The target is Apoptosis inhibitor 5 from a flowering plant (Mesangiospermae), and the sequence used here may cover only one domain. The binder is a 115-residue nanobody, numbered sequentially along its chain rather than by an antibody convention.

Target sequence: MATANADAAEVERLYELGDRLSSAKDKSQHAADYEAIIASVKGQNVKAKQLAAQLIPRYFRSFPALGTFAMEAMFDLVEMEELAIRIQAIRGFPLLGKDAEFISKIADILGQLLTSEENVERDAVHKALMSLIRQDVKNSLQPLFKHVESGSEIREKIICFLRDKVFPVKAELLKPQAEMERYITDLIKKVCTRATIFLFI

Starting nanobody: QVQLVESGGGLVQAGGSLRLSCAASGFFGLISRMYWYRQAPGKEREWVAAIYYFLDRTEYADSVKGRFTISRDNAKNTVYLQMNSLKPEDTAVYYCYVRYRGDYWGQGTQVTVSA

The predicted pose of the binder on its target:
């Protein structure tokens, strides 16, 4: 009872912080509000963490000085025991793709989550990866192909994802530039060659 | 289940060095944060160092800054603690800790620094 009341109050406070950020004309003057949202991830309140997983990505680009801490909080959330928290974190990751390093690290963690035994989690991972790939094809695919090339334990899941989700839209992805066309074509050839016996049954 | 196995402890003279290792197994995926803690006789377990997958950011307790270095090998899910300029007050059991769908601690490795 007392813990439930304290938990409800914490969730109400997070809604209040989100409302202030949503209505602020210059969000950058509200860094303390964003820091408080990030800090809620370290607590024990499941509903607060689930709400934080929505709010952190939503206002991420307004607080570049807090970007590293926001990303670390999202990595924490995606490794939590509660499926609902992990799914919210996964859905938010494409919004944190501000540059090549963020995109590459997000793609790496999402690629490893392709091994999830939960259908709804895998579906969220597929959607988030495709969203990220459409933002930046090269930096999203590079970490995935490193796992394929190194023979890592998740390579089969990555190959299936590339075959089922990326191959069907490769023409859409190739439009930007000739260098990207060559890069993607070379990667596809590697996957098809290595997977000829295994994946074309 | 997640298993953590520490190694590299031992007896060393003050001013010496040791390198601890912690190998994590029993899970799929990347562990985004790995920690070292220690517990001296008669004292509470205390945090020593952390490393984050994102940007390989590191943090240290004030008592070990400049002497200890945490690092990791992501391909092996292994974290290391290089301990230099060891002091008798560094004597403790050193524990690896991760939070990955639960809290997991290693069994610990003893470090003893003689005067």
């Amino acid at each position: 009872m007392a813990t439930a009341n304290a938990d409800a109050a914490e969730v109400e406070r997070l809604y209040e912080l989100g409302d202030r950020l949503s209505s602020a004309k210059d969000k950058s003057q509200h860094a303390a509000d964003y820091e408080a949202i990030i800090a809620s991830v370290k607590g024990q309140n499941v509903k607060a963490k689930q709400l934080a997983a929505q709010l952190i990505p939503r206002y991420f680009r307004s607080f570049p000085a807090l970007g590293t801490f926001a990303m670390e909080a999202m990595f924490d959330l995606v490794e939590m025991e509660e499926l609902a928290i992990r799914i919210q974190a996964i859905r938010g990751f494409p919004l944190l793709g501000k540059d090549a390093e963020f995109i590459s690290k997000i793609a790496d963690i999402l690629g490893q989550l392709l091994t999830s035994e939960e259908n709804v989690e895998r579906d969220a991972v597929h959607k988030a990866l495709m969203s990220l790939i459409r933002q930046d094809v090269k930096n999203s695919l590079q970490p995935l192909f490193k796992h394929v090339e190194s023979g890592s334990e998740i390579r089969e899941k990555i190959i299936c994802f590339l075959r089922d989700k990326v191959f069907p839209v490769k023409a859409e992805l190739l439009k930007p530039q000739a260098e990207m066309e060559r890069y993607i074509t070379d990667l596809i050839k590697k996957v098809c060659t290595r997977a000829t016996i295994f994946l074309f049954i | 289940q997640v298993q953590l196995v520490e190694s590299g402890g031992g007896l060393v003279q003050a001013g010496g060095s040791l390198r601890l290792s912690c190998a994590a197994s029993g899970f799929f995926g990347l562990i985004s944060r790995m920690y070292w803690y220690r517990q001296a006789p008669g004292k509470e377990r205390e945090w020593v160092a952390a490393i984050y997958y994102f940007l390989d950011r590191t943090e240290y307790a004030d008592s070990v800054k400049g002497r200890f270095t945490i690092s990791r090998d992501n391909a092996k899910n292994t974290v290391y603690l290089q301990m230099n300029s060891l002091k008798p007050e560094d004597t403790a059991v050193y524990y690896c800790y991760v939070r990955y769908r639960g809290d997991y601690w290693g069994q610990g490795t003893q470090v003893t620094v003689s005067a």

The site is mostly helical. One stretch of the target carries acidic E72, D76 and E79 alongside hydrophobic M71 and F75, then leads into a loop at M80 and E81. Another contributes E101, F102, K105, D108, I109, Q112 and L113. Every structure and outcome here comes from computation, with no affinity measured. Each trial mutates the working design, the best nanobody so far.

## Trial 1: S32D and R57I

Nanobody S32, in CDR1, contacts target F75 and hydrogen bonds to target E79 through both backbone and side chain. R57, in CDR2, forms a salt bridge with target E72. Together, S32D and R57I are predicted to destabilize the complex severely.

D32 keeps the backbone bond but loses the side-chain one, and I57 only grazes target T68. Adding a carboxylate beside an acidic surface and removing a salt bridge could both contribute.

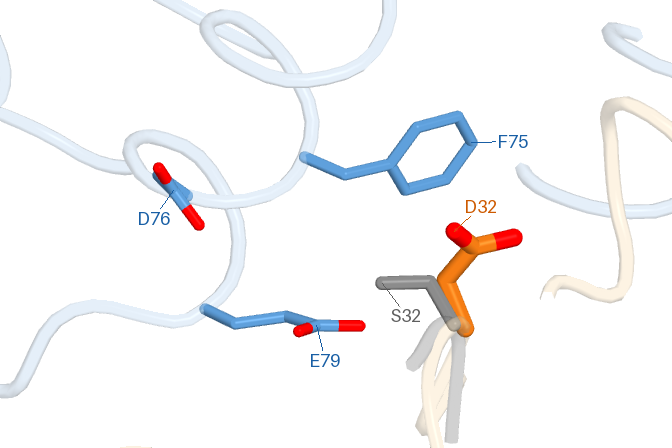
S32D near target F75, D76 and E79, with the old side chain gray, the new one orange and target residues blue. Here and below, any dashes link polar atoms that lie close in one sampled model; the text follows the consensus of the predictions, so the two can differ.

## Trial 2: F28W and Y53F

F28 in CDR1 rests against target T115 and E153. Y53 in CDR2 lies against target F75 and K105 and hydrogen bonds to target D108. With F28W and Y53F, predicted binding is greatly reduced.

W28 merely brushes E153, and F53 has no persistent contact. Phenylalanine lacks the hydroxyl that may hold the ring in place through D108, though the bulkier tryptophan could share the blame.

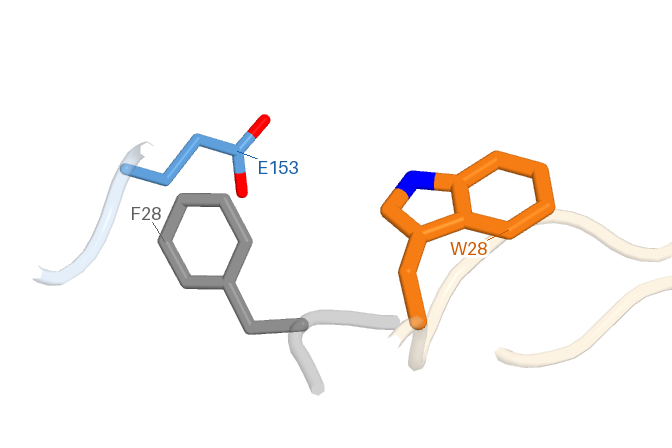
F28W near target E153, with the old binder overlaid on the new pose.

## Trial 3: R99Y and R101H

In CDR3, R99 forms a salt bridge with target D76. R101 forms one with target E121, sits near the like charge of target R86, and makes a backbone hydrogen bond to target E79. R99Y with R101H is predicted to be tolerated, and the working design stays as it is.

Y99 settles against target M80, while H101 keeps the backbone bond and contacts E79 and R86. New packing and less repulsion may offset the lost salt bridges.

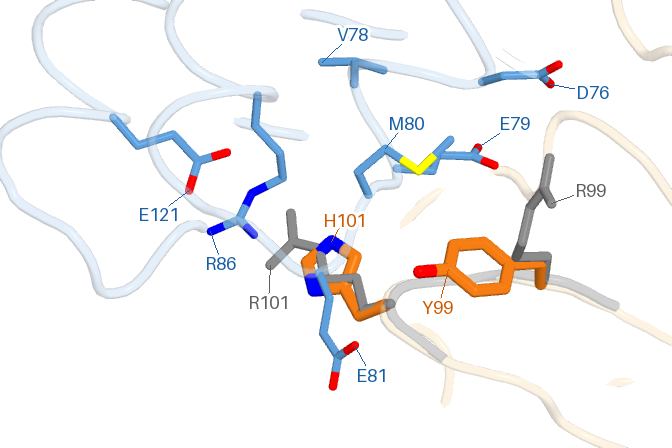
R99Y and R101H among target D76, E79, M80, R86 and E121.

## Trial 4: I31S and S32Y

I31 in CDR1 has only a glancing contact with target E79, to which S32 hydrogen bonds. The predicted effect of I31S with S32Y is negative.

S31 remains peripheral. Y32 retains the backbone bond and the contact with target F75, but the side-chain bond disappears. A small hydroxyl may suit this spot better than a ring, although losing the isoleucine could also affect the loop's shape.

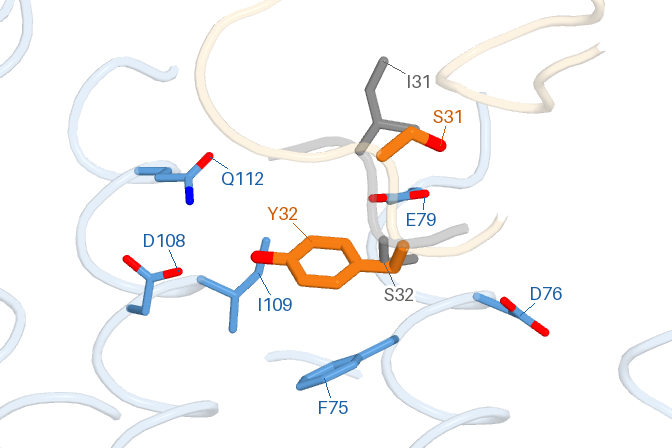
I31S and S32Y near target F75, D76, E79 and Q112.

## Trial 5: R57Y and R99T

These mutations replace the arginines paired with target E72 and D76, respectively. The combination is predicted to be highly damaging.

Y57 finds no lasting partner, and T99 scarcely reaches target E79. Nanobody Y53 also loses its contact with target F75. The likely cost is giving up charge pairing along the acidic helix with little to replace it.

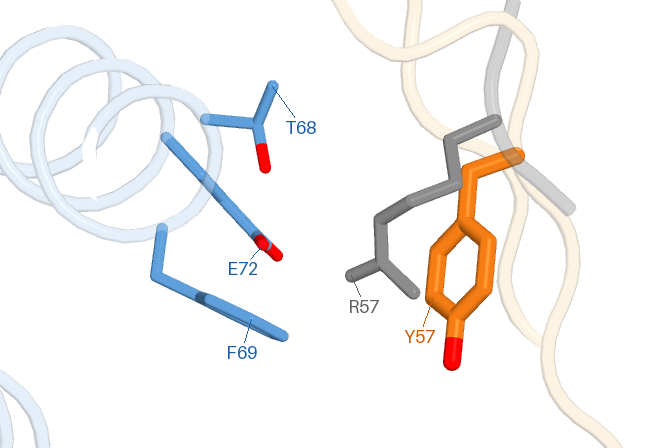
R57Y beside target T68, F69 and E72.

## Trial 6: D56G and R99Y

D56 in CDR2 makes no consistent target contact, while R99 pairs with target D76. D56G with R99Y is predicted to stabilize the complex, and this becomes the working design.

Y99 lies against target M80 and hydrogen bonds to the backbone of target E81. The S32 side chain switches from target E79 to D76. G56 makes no contact, but may ease the CDR2 turn or help by removing negative charge near an acidic site. R99Y brings no predicted gain with its partner in trial 3, so the credit here belongs to the pair.

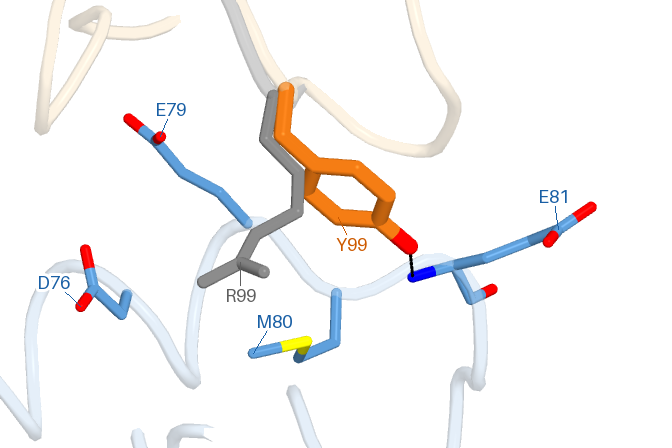
R99Y near target D76, E79, M80 and E81.

## Trial 7: R57K and Y99I

R57 now touches target F69 as well as pairing with E72, and Y99 engages target M80 and E81. Predicted binding is sharply reduced by R57K with Y99I.

K57 keeps the salt bridge but not the F69 contact, and I99 only skims target E79. Preserving the charge does not rescue this pair. Arginine's broad tip, tyrosine's reach, or both may matter.

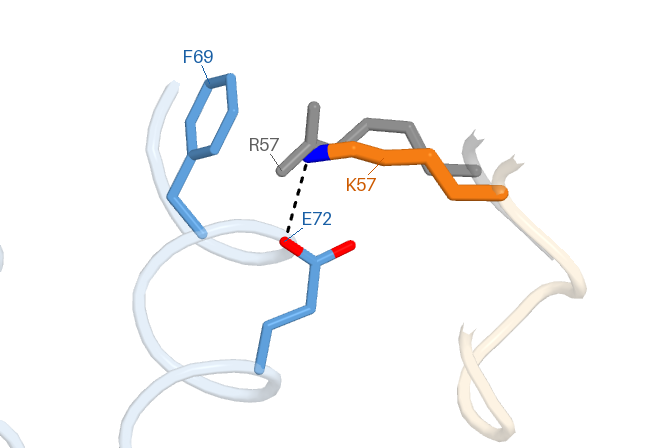
R57K beside target F69 and E72.

## Trial 8: G29R and Y53K

G29 in CDR1 lightly touches target Q112, and Y53 engages target F75, K105 and D108. G29R with Y53K is predicted to destabilize the complex.

R29 makes only slight contact with target H147. K53 comes near D108 and Q112 without forming a salt bridge. Neither new charge finds a firm partner, which probably leaves the loss of the tyrosine uncompensated.

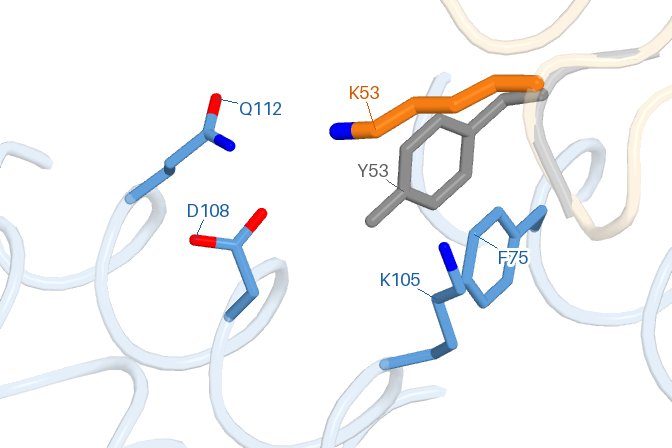
Y53K near target F75, K105, D108 and Q112.

## Trial 9: Y53D and R57V

Both mutations shorten CDR2 side chains: Y53, which bonds to target D108, and R57, which contacts target F69 and E72. Their predicted effect is strongly negative.

D53 gains a salt bridge with target K105, while V57 hardly reaches E72. The new ion pair apparently cannot replace the ring packing, hydrogen bond and original salt bridge.

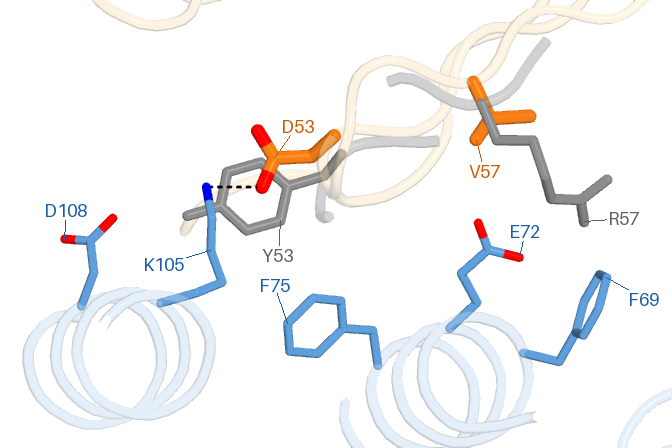
Y53D and R57V with target F69, E72, F75, K105 and D108.

## Trial 10: Y53L and Y100S

Y53 sits against target F75 and K105, and Y100 in CDR3 rests on target E79. Introducing Y53L and Y100S is predicted to be very damaging.

L53 holds no stable contact, S100 is left with a faint one, and nanobody L30 loses its backbone bond to target Q112. Leucine supplies neither a flat ring nor a hydroxyl for target D108, suggesting that hydrophobicity is insufficient, though Y100S may contribute.

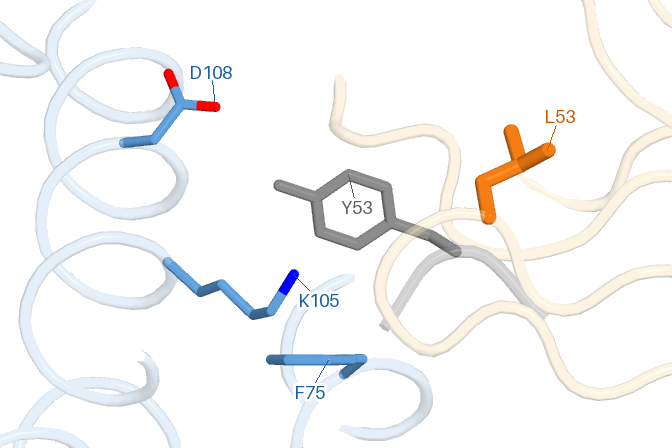
Y53L near target F75, K105 and D108.

## Trial 11: Y53F and R57K

These conservative mutations alter the nanobody's partners for target D108 and E72, respectively. Predicted binding is reduced by a wide margin.

Neither F53 nor K57 maintains a target contact. Lysine keeps its salt bridge in trial 7, so its loss here hints that the two positions support each other in seating CDR2.

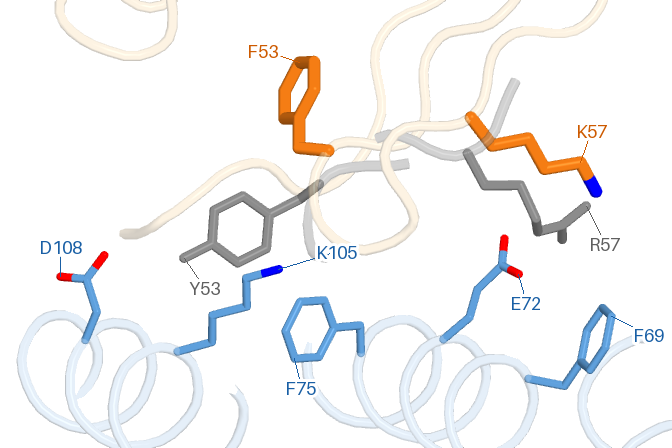
Y53F and R57K with target F69, E72, F75, K105 and D108.

## Trial 12: L55K and Y99D

L55 in CDR2 leans on target E101, while Y99 reaches target M80 and E81. The predicted effect of L55K with Y99D is negative.

K55 forms a salt bridge with E101 and touches target T68, but D99 only grazes target E79. Trading a ring for a short acid near other acids plausibly outweighs the new pairing. The lysine's own effect is unresolved.

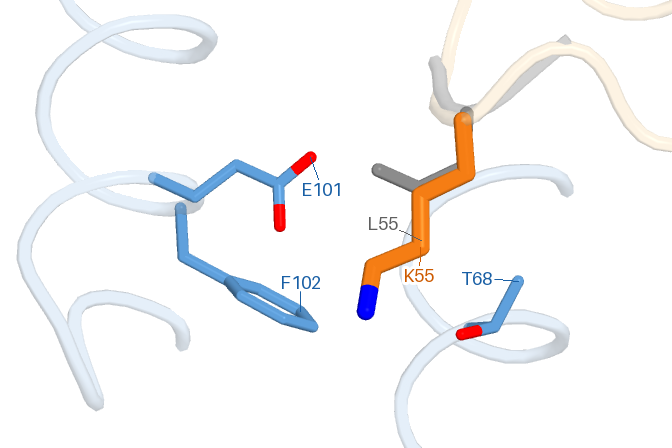
L55K beside target T68, E101 and F102.

## Trial 13: L30G and Y100S

L30 in CDR1 contacts target I109 and Q112, with a backbone hydrogen bond to the latter. Y100 rests on target E79. With L30G and Y100S, predicted binding is essentially unchanged, and the mutations are not kept.

Both new residues make only light contacts, but nanobody F28 gains target S116 and the I31 backbone bonds to E79. CDR1 may be compensating. This result also points to Y53L as the likelier culprit in trial 10.

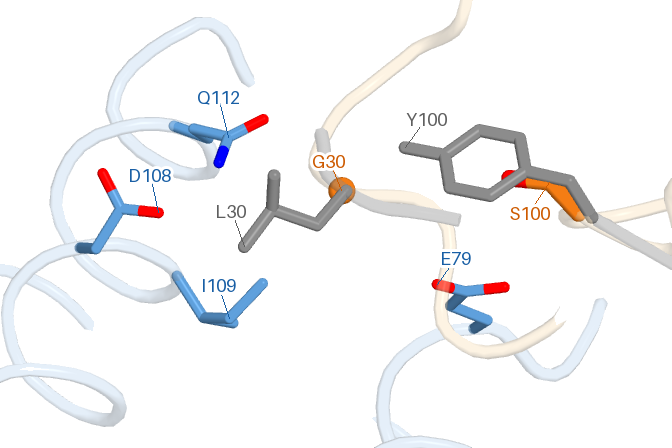
L30G and Y100S near target E79, D108, I109 and Q112.

## Trial 14: G29K and I31L

G29 and I31 lie at the margin of the interface, brushing target Q112 and E79, respectively. G29K with I31L is predicted to be advantageous, and both mutations enter the working design.

K29 forms a salt bridge with E79 and lies along target I109, Q112 and L113, while L31 stays marginal. Nanobody Y53 adds a contact with I109, and S32 bonds to the backbone of target D76. Lysine's hydrocarbon stem and charged tip suit this mixed surface. Arginine makes no such contacts in trial 8, with a different partner mutation, and I31L may help here by shaping the loop.

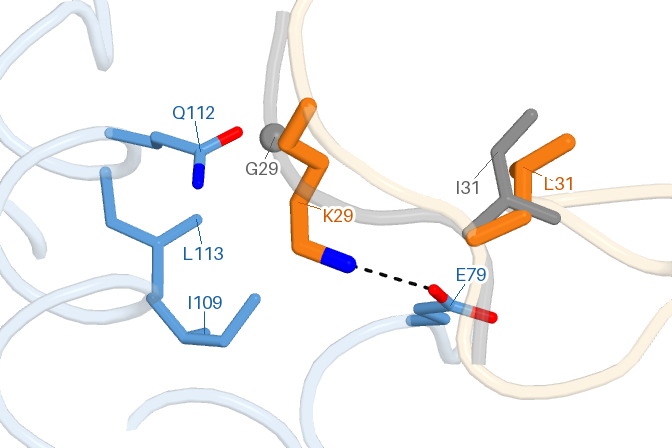
G29K and I31L with target E79, I109, Q112 and L113.

## Trial 15: F54A and L55F

F54 in CDR2 nestles among target T68, M71, E72, F75, F102 and K105, while L55 touches target E101. F54A with L55F is predicted to be tolerated, without displacing the working design.

F55 takes over much of the same patch, contacting T68, M71, E101, F102 and K105. A54 touches F75 and makes a backbone bond to K105. The patch seems to accept a ring from either position.

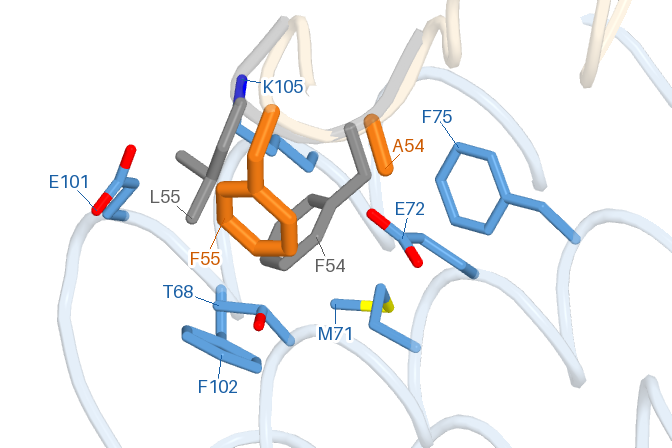
F54A and L55F among target T68, M71, F75, F102 and K105.

## Trial 16: F28I and Y100S

F28 now lies against target L113, and Y100 still contacts target E79. F28I with Y100S is predicted to destabilize the complex.

I28 only skirts target Q112 and E153. S100 hydrogen bonds to E79, while nanobody K29 loses its salt bridge to that residue and its contact with target I109. The smaller residue at 28 may unsettle CDR1, or serine may compete for E79.

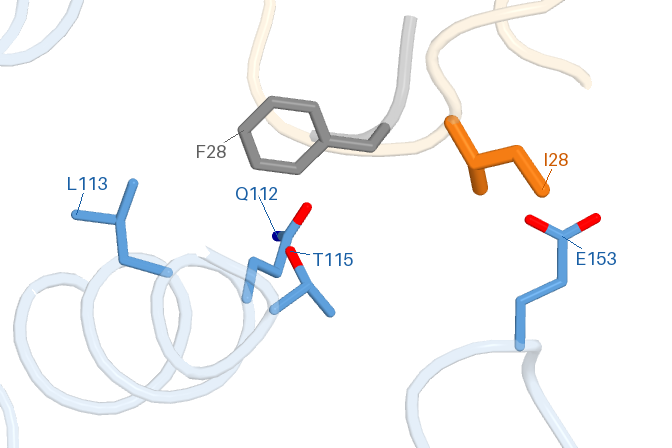
F28I near target Q112, L113, T115 and E153.

## Trial 17: S32P and Y52E

S32 touches target F75 and hydrogen bonds to target D76 and E79. Y52 in CDR2 rests against target E72. The predicted effect of S32P with Y52E is severely negative.

The complex cannot be modelled reliably, so the new contacts are unknown. On chemical grounds, proline removes both a hydroxyl and a backbone hydrogen bond donor, and glutamate could repel E72.

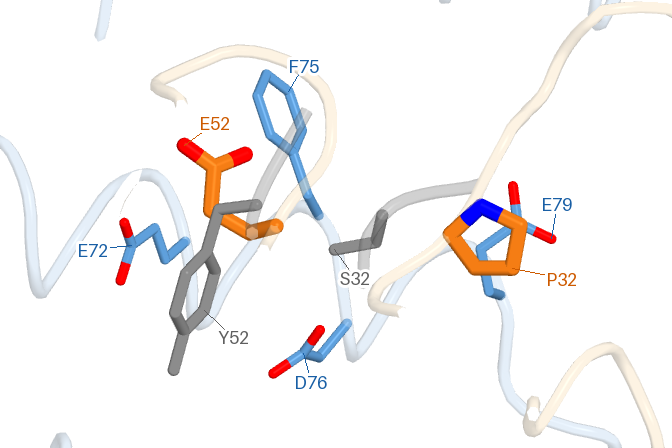
S32P and Y52E near target E72, F75, D76 and E79.

## What the predictions favor

The best design comes from trial 14 and carries G29K, I31L, D56G and R99Y. Its interface is modelled with confidence, and predicted binding is improved over the starting nanobody.

Final nanobody: QVQLVESGGGLVQAGGSLRLSCAASGFFKLLSRMYWYRQAPGKEREWVAAIYYFLGRTEYADSVKGRFTISRDNAKNTVYLQMNSLKPEDTAVYYCYVYYRGDYWGQGTQVTVSA

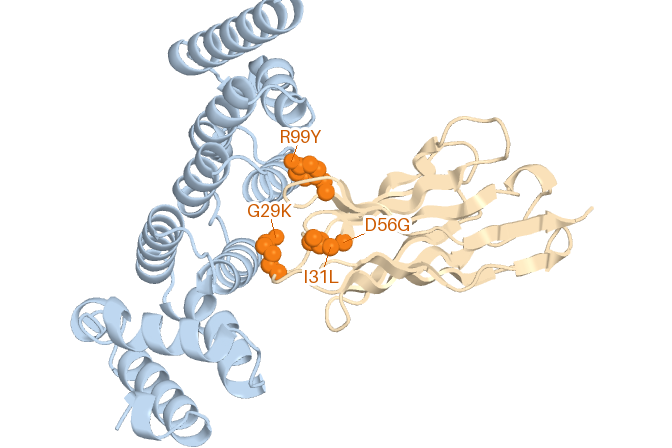
The final complex, with the target pale blue, the binder pale orange and side chains that differ from the start as orange spheres.

Because mutations come in pairs, preferences at single positions are inferences. Along the target's acidic stretch, the predictions favor nanobody R57 facing E72, K29 facing E79, and a small hydroxyl at 32 bonding to D76. Nanobody R33 also pairs with D76, but is never varied.

In CDR2, they favor tyrosine at 53, with its ring against target F75 and its hydroxyl at D108, and an aromatic at 54 or 55 against target M71 and F102. Elsewhere, the preferred choices are F28 against target L113, Y99 against target M80, and glycine at 56. Nanobody positions 30, 100 and 101 appear more forgiving, depending on the accompanying mutation.

The changes to avoid are replacing nanobody S32, Y53 or R57, even conservatively, and adding acids near target E72, D76 or E79. A new salt bridge is not predicted to pay off in the variants that also give up a well-seated tyrosine.